# Nanobody design against a cytidylate kinase

The target is cytidylate kinase from Eubacteriales: MDKQVIITIGREYGSGGHVIAQDIAKRFNVPYYNRNLIEEVAKQNNFDTDNIKDYDESPRKYLFSRTVQGYSNSPEEILAGLQFDFIKEKAASGESFVIVGRCADYVLKDMDCVASFFIVADNEAKLQRTMETKQLSQRDAEATIKRHDRNRKTYYKDHTDMEWGNSKNYDMTINSTVLGFKKTADIIEDFVKTKFDL

The starting nanobody, numbered sequentially along its chain: QVQLQESGGGLVQAGGSLRLSCAASGSIDSIVLIGWYRQAPGKEREFVAGIVARTKPIYADSVKGRFTISRDNDTVYLQMNSLKPEDTAVYYCAAFEVDLETGRTLYDYWGQGTQVTVSS

Modelled complex:
């Protein structure tokens, strides 16, 4: 790929967002990063990680604290900051990739090489998928969907001060139930190619 | 369950060195972040240094270049060089299990603390 292209995927639990994102990464022949970046952070060169001062400061930079820059007292904030720094470092290096979650749409919002998507699905489709893939009763699957989406909403709000899944946060919101996963990926691929004249 | 035991604190002159040790035992495979916090009198506990995913060291800006964190099996070490009076604090070993999907701490484990005093 001659141009840098970064594709961010937000999604409801059970919508097939991970499957669609992996498919898109294969279509563009780029790395796929999921919401758990800790292993990727650990693979970085340890000698250079503490010198990532060229990236934009996190929103927490302006907090007055006896500790350093928003990372200092909470393991959650420390780990989130490391993951955000990883995302920024990959973006700054000129790499193209697909990333799911981790507020990547917000973290990279000022870059002109980003296409951002949010994947929803019909409630019944999410329920049936969750029951099947997790081997759960209907009641347990409903509770699982609610818990994961609440946790994702809270995480996004805590780090962006924005509403998770609000269609105005993304270039396109699409319901994967309507066309199925493969054709949803077809539409996302076409959008990305159109946006960047590929 | 994880148990943490610190050692190595003491009194040292400014410019001197100390090495802290934290022996970890129990169910340590699920620990995502292990390292050191410190608390000076009248102040909040603050992060000093840690190891992420068993391999990646991270440091607070106030100690970069002076402190080195390392790990040998189940023991975590903090080498503290070029010590300053403002490094005086109780140093706590801490370990955290974190739900990687939600970012929430599931369990936190703490040692009893070891005093480090740096005299002028």
């Amino acid at each position: 790929m001659d141009k840098q292209v970064i594709i961010t995927i937000g999604r409801e639990y059970g919508s097939g967002g991970h499957v669609i994102a992996q498919d898109i990464a294969k279509r563009f022949n780029v790395p796929y990063y999921n919401r758990n970046l800790i292993e990727e952070v650990a693979k970085q060169n340890n000698f250079d990680t503490d010198n990532i001062k060229d990236y934009d400061e996190s929103p927490r930079k302006y907090l007055f604290s006896r500790t350093v820059q928003g990372y200092s007292n909470s393991p959650e904030e420390i780990l989130a900051g490391l993951q955000f720094d990883f995302i920024k470092e990959k973006a700054a290096s000129g790499e193209s990739f697909v990333i799911v979650g981790r507020c990547a749409d917000y973290v990279l919002k000022d870059m002109d090489c980003v296409a951002s998507f949010f994947i929803v699905a019909d409630n019944e489709a999410k329920l049936q998928r969750t029951m099947e893939t997790k081997q759960l009763s209907q009641r347990d699957a409903e509770a699982t969907i609610k818990r994961h989406d609440r946790n994702r909403k809270t995480y996004y709000k805590d780090h962006t001060d924005m509403e998770w899944g609000n269609s105005k946060n993304y270039d396109m919101t699409i319901n994967s139930t309507v066309l199925g996963f493969k054709k949803t990926a077809d539409i996302i691929e076409d959008f990305v190619k159109t946006k960047f004249d590929l | 369950q994880v148990q943490l035991q610190e050692s190595g604190g003491g009194l040292v002159q400014a410019g001197g060195s100390l090495r802290l040790s934290c022996a970890a035992s129990g169910s340590i495979d699920s620990i995502v972040l292990i390292g050191w916090y410190r608390q000076a009198p009248g102040k909040e506990r603050e992060f000093v240094a840690g190891i992420v995913a068993r391999t990646k060291p991270i440091y607070a800006d106030s100690v970069k270049g002076r402190f080195t964190i390392s790990r040998d099996n189940d023991t975590v070490y903090l080498q503290m060089n070029s010590l300053k009076p403002e490094d005086t604090a109780v140093y706590y070993c801490a370990a955290f299990e974190v739900d990687l999907e939600t970012g929430r701490t599931l369990y936190d484990y703490w040692g009893q603390g070891t005093q480090v005093t740096v005299s002028s």

All structures and binding effects here are computed rather than measured, with a model scoring each interface.

## The binding loops and the target helices

Step 1. What do the binder replacements L33E (CDR1), T55S (CDR2) and F96R (CDR3) do to the starting design, our first reference?

Result: They are predicted to weaken binding greatly, and no reliable pose emerges. Binder L33 and F96 both rested on target P75, a nonpolar spot that probably suits charged side chains poorly.

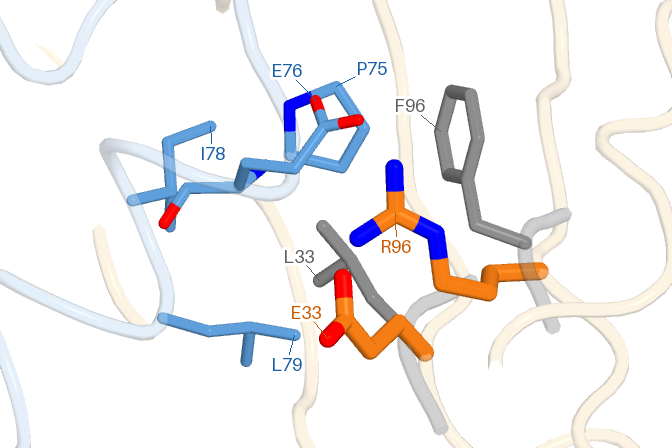
L33E and F96R overlaid near target P75, E76, I78 and L79, with old side chains gray, new ones orange and target residues blue. Only one of the repeated predictions is pictured each time, with dashes for its possible hydrogen bonds; the discussion ignores those that don't recur across predictions.

Step 2. How do V52I in CDR2 and E101H in CDR3 compare?

Result: The pair is far inferior by the score. Binder I52 still touches target L79 and L82, but H101 gives up salt bridges to target R35 and R152, meeting target D56 in a shifted pose. Losing the acid beside these arginines is the likely cost.

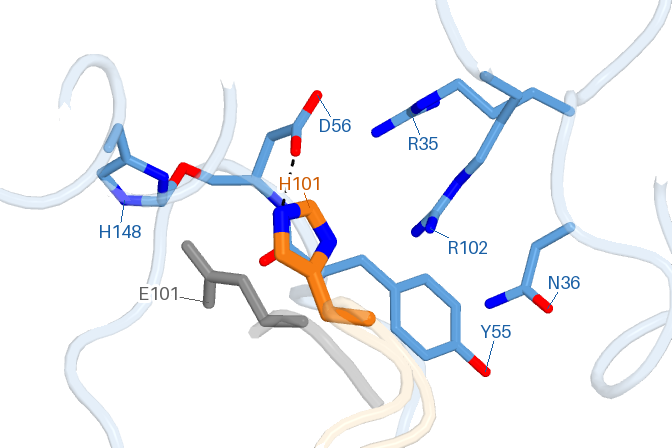
E101H with target R35, D56, R102 and H148.

Step 3. What follows from V32M in CDR1 with T55Q and I58W in CDR2?

Result: They are expected to hurt. Binder M32 and W58 reach more target residues, but the pose moves and binder V52 leaves target L79. The added bulk may displace existing packing.

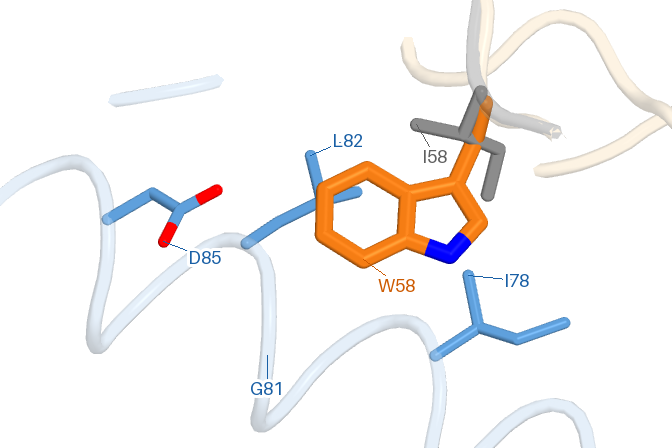
I58W with target I78, G81, L82 and D85.

Step 4. How do I58V and Y59Q, both in CDR2, fare?

Result: Predicted binding is essentially unchanged, so the reference stays. Binder V58 trades target L82 for V68 and I78 as the pose shifts, while Q59 only grazes the target's R66–V68 loop.

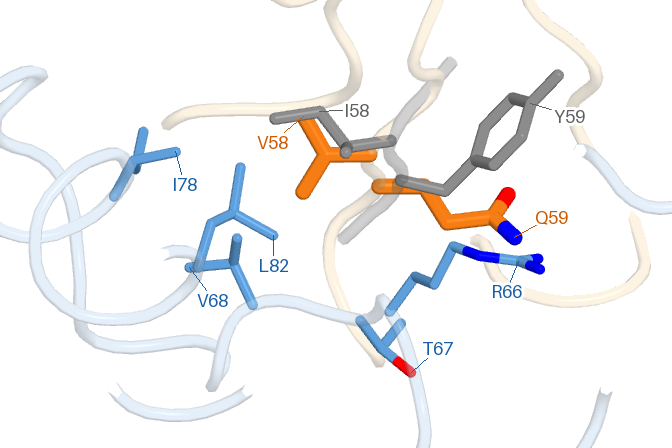
I58V and Y59Q with target R66, T67, V68, I78 and L82.

Step 5. What about L33Q, I58L and L100I, one in each CDR?

Result: The variant is much less likely to bind, by the model, and has no dependable pose. All three original side chains packed against the target, binder L100 against N36 and I38, so no single culprit stands out.

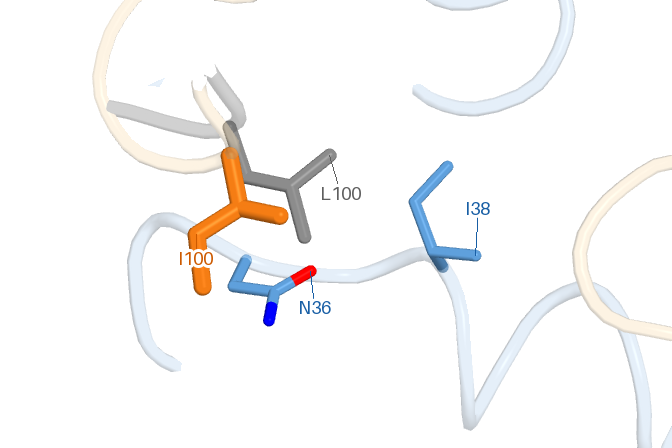
L100I overlaid near target N36 and I38.

Step 6. What happens with A53K in CDR2 and F96R?

Result: This is expected to hurt badly, and the model cannot settle on a pose. Binder A53 only brushed target I38 and A42. F96R recurs from step 1, suggesting that target P75 prefers the ring to a charge.

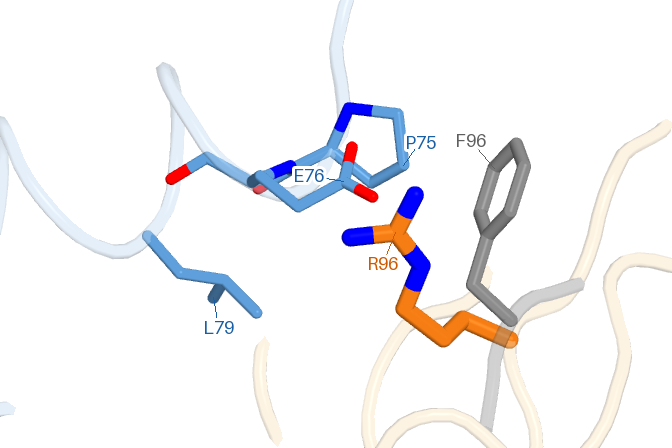
F96R overlaid near target P75, E76 and L79.

Step 7. How does L33F fare with L100N and R104Y in CDR3?

Result: The combination is far inferior by the score. Binder F33 keeps target P75 and I78, Y104 settles against E76 and T154, and N100 exchanges leucine's packing for a backbone hydrogen bond to target R102. The pose shifts, but these contacts do not explain the drop.

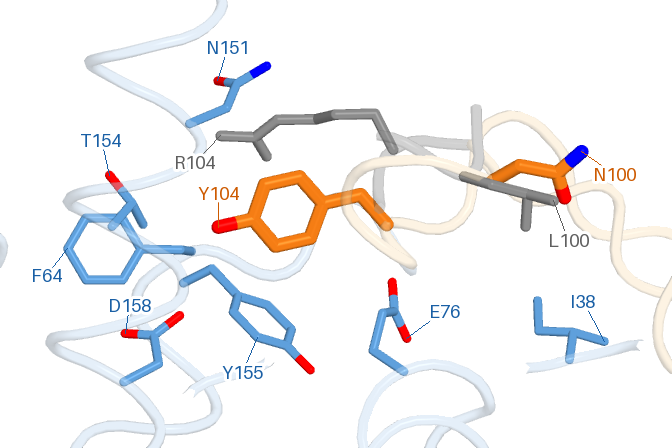
R104Y and L100N with target I38, E76, T154 and D158.

## CDR2 and its surroundings

Step 8. What is the effect of A53R and K56L in CDR2 with R104K in CDR3?

Result: They are predicted to strengthen binding, and this variant becomes the reference. Binder R53 lies against target I38 and A42 and forms a salt bridge with E39. Binder L56 drops lysine's hydrogen bond to target Q44 but keeps V41 and adds R66, while K104 stays peripheral. In the new pose, binder P57 meets target Y62. Charge pairing and nonpolar packing may both contribute.

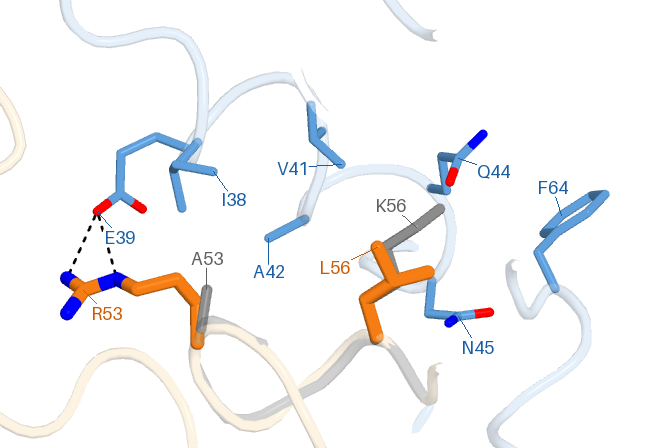
K56L and A53R with target I38, E39, V41, A42 and Q44.

Step 9. What if P57T in CDR2 accompanies the reversal K104R?

Result: Binding is predicted to weaken. Binder P57 touched target Y62 and made a backbone hydrogen bond with R66, whereas T57 holds no lasting contact. Position 104 makes little contact either way, so losing proline's shape is the likelier cause.

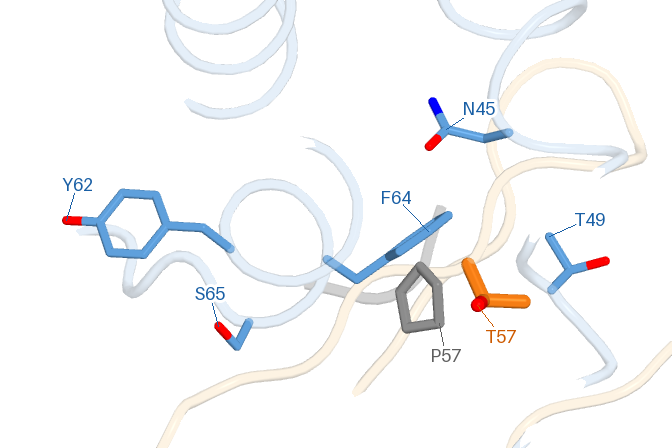
P57T with target Y62, F64 and S65.

Step 10. How do L56W and E101Y compare with the reference?

Result: They are expected to hurt severely. Binder W56 keeps target V41 and swaps R66 for L82, but neighboring T55 and P57 lose backbone hydrogen bonds. Binder Y101 still touches target R35 without the salt bridge. Crowding, lost charge or both could be responsible.

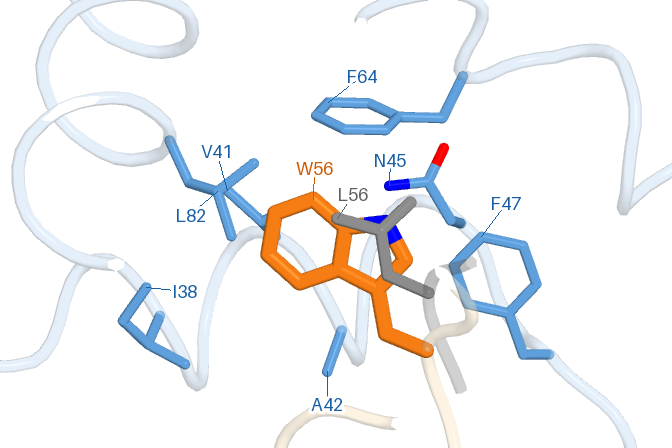
L56W with target V41, N45, F64 and L82.

## CDR3 and the neighboring loops

Step 11. What do V32I, I58V and the CDR3 replacement G103L do together?

Result: The variant is superior by the score and becomes the reference. Binder L103 packs against target E76, L79, A80 and Y155, where glycine hardly made contact. Binder I32 adds target I38 to L79, and V58 keeps isoleucine's partners. This extra packing plausibly outweighs binder E101 leaving target R35, especially as E101 now pairs with R152.

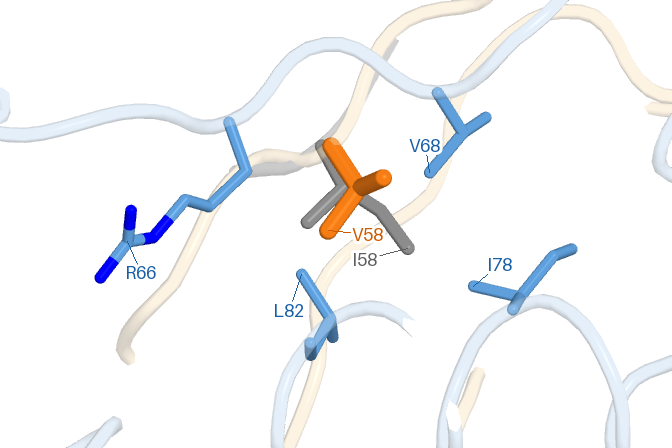
I58V with target R66, V68, I78 and L82.

Step 12. What comes of L56S, Y59H and E101T?

Result: By the model, binding becomes far less likely, with no trustworthy pose. Binder L56 covered target V41, R66 and L82, Y59 lay against S65, and E101 engaged H148, N151 and R152. Serine is probably too small for that patch, and threonine cannot form the salt bridge.

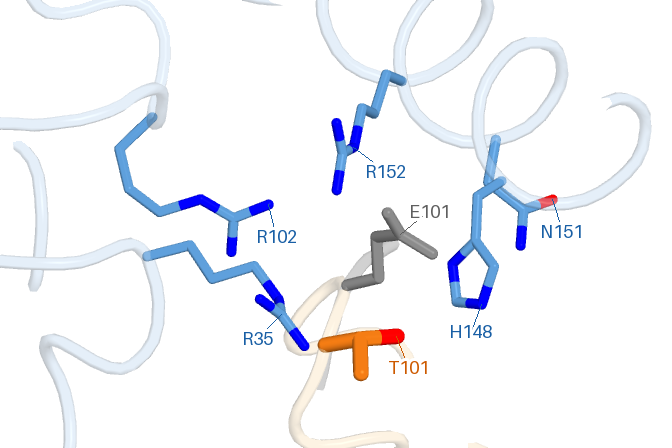
E101T overlaid near target R35, H148, N151 and R152.

Step 13. How does P57T fare alongside L100P and L103P?

Result: A large loss of binding is predicted. Binder P103 retains only target Y155 from leucine's contacts. Binder T57 and P100 keep their backbone hydrogen bonds, but T57 loses target Y62 and S65. Reduced packing and a stiffer CDR3 may explain the shifted pose.

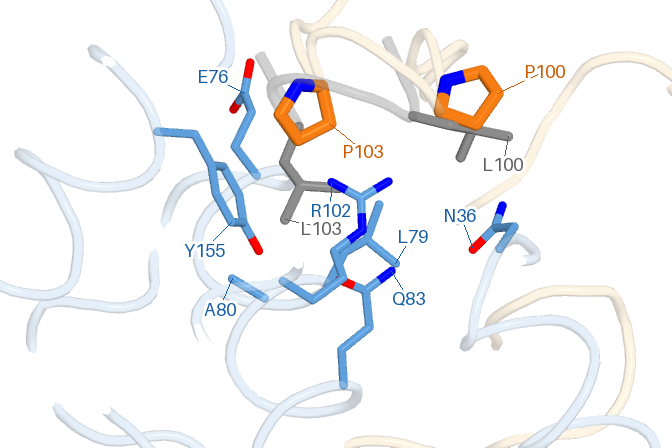
L103P and L100P with target E76, L79, A80, R102 and Y155.

Step 14. What about D99N and L100S in CDR3?

Result: They are expected to help, and both enter the reference. Binder N99 skims target N151 as aspartate did, and S100 keeps the backbone hydrogen bond to target R102. Binder E101 loses packing on R152 but keeps the salt bridge. The contacts leave the gain unexplained.

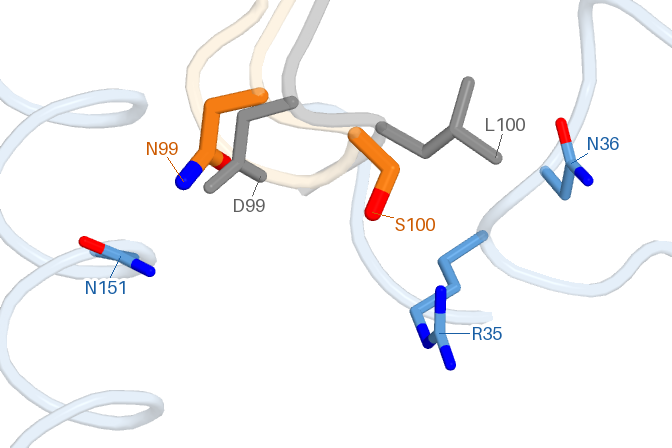
L100S and D99N with target R35, N36 and N151.

Step 15. How do V52S, L103V and K104R compare?

Result: They are far inferior by the score, and no credible pose is found. Binder V52 and L103 both covered target L79, so shrinking them probably strips nonpolar packing. Binder K104 had come to pair with target E76 and D158, and arginine may fit differently despite sharing its charge.

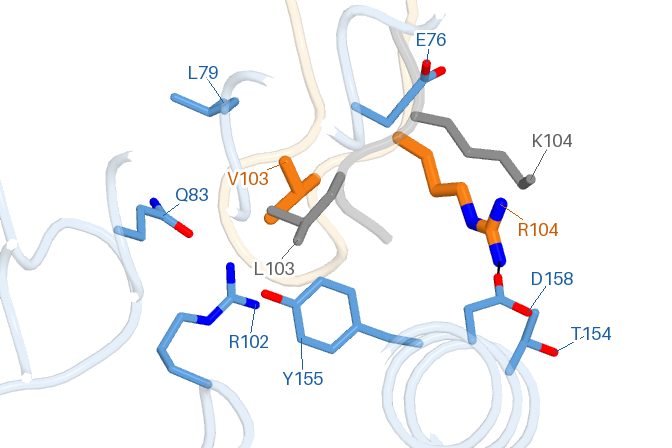
L103V and K104R overlaid near target E76, L79, Y155 and D158.

Step 16. What follows from L33Q, R53L and V58L?

Result: These replacements are predicted to weaken binding sharply. Binder Q33 still touches target P75, but L53 abandons the E39 salt bridge for I38, V41 and L79. Binder L58 leaves target R66, V68 and L82 for F64, suggesting that CDR2 has slipped out of place.

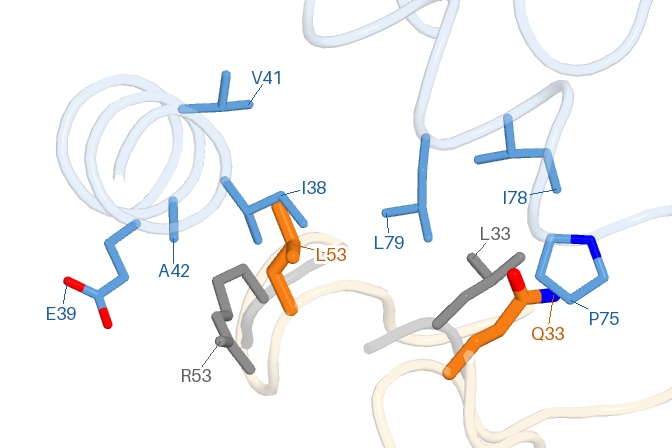
R53L and L33Q with target I38, E39, V41, P75 and L79.

Step 17. What happens when L33Q joins T102Q and L103M?

Result: The variant is much less likely to bind, by the model. Binder M103 keeps all of leucine's partners and Q33 stays on target P75, but Q102 only grazes target N151, against which threonine packed. The pose shifts and CDR2 loses contacts, with no clear single cause.

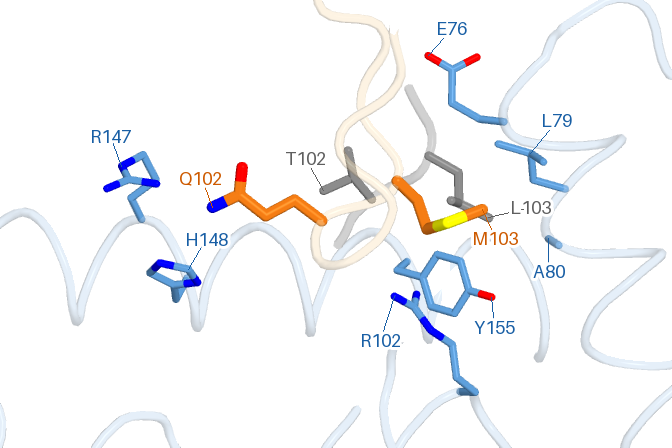
L103M and T102Q with target E76, L79, A80, H148 and Y155.

## The complete interface

The best design comes from step 14 and carries V32I, A53R, K56L, I58V, D99N, L100S, G103L and R104K. It is far superior to the start by the score, and its predicted interface is confident.

Its sequence is: QVQLQESGGGLVQAGGSLRLSCAASGSIDSIILIGWYRQAPGKEREFVAGIVRRTLPVYADSVKGRFTISRDNDTVYLQMNSLKPEDTAVYYCAAFEVNSETLKTLYDYWGQGTQVTVSS

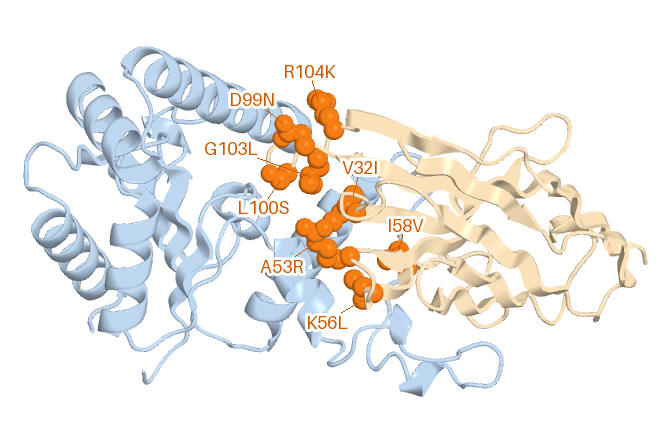
The final complex, with the target pale blue, the binder pale orange and side chains that differ from the start as orange spheres.

The predictions favor a nonpolar core over target P75, I78, L79 and L82, supplied by binder I32, L33, F47, V52, F96, V98 and L103. In CDR2, they favor leucine at 56 against target V41, proline at 57 against Y62, and valine or isoleucine at 58, with binder P57 and Y59 forming backbone hydrogen bonds to the target's R66–V68 loop.

Around this core, they favor complementary charges: binder R53 with target E39, binder E101 with target R152, and binder K104 with target E76 and D158. Binder position 100 bonds through its backbone and can be a small serine.

The model disfavors variants that put charged or polar side chains at binder 33, 52 or 96, remove the acid at 101, place tryptophan at 56 or 58, or shrink L103. Because every step combined replacements, these preferences for individual positions remain inferences.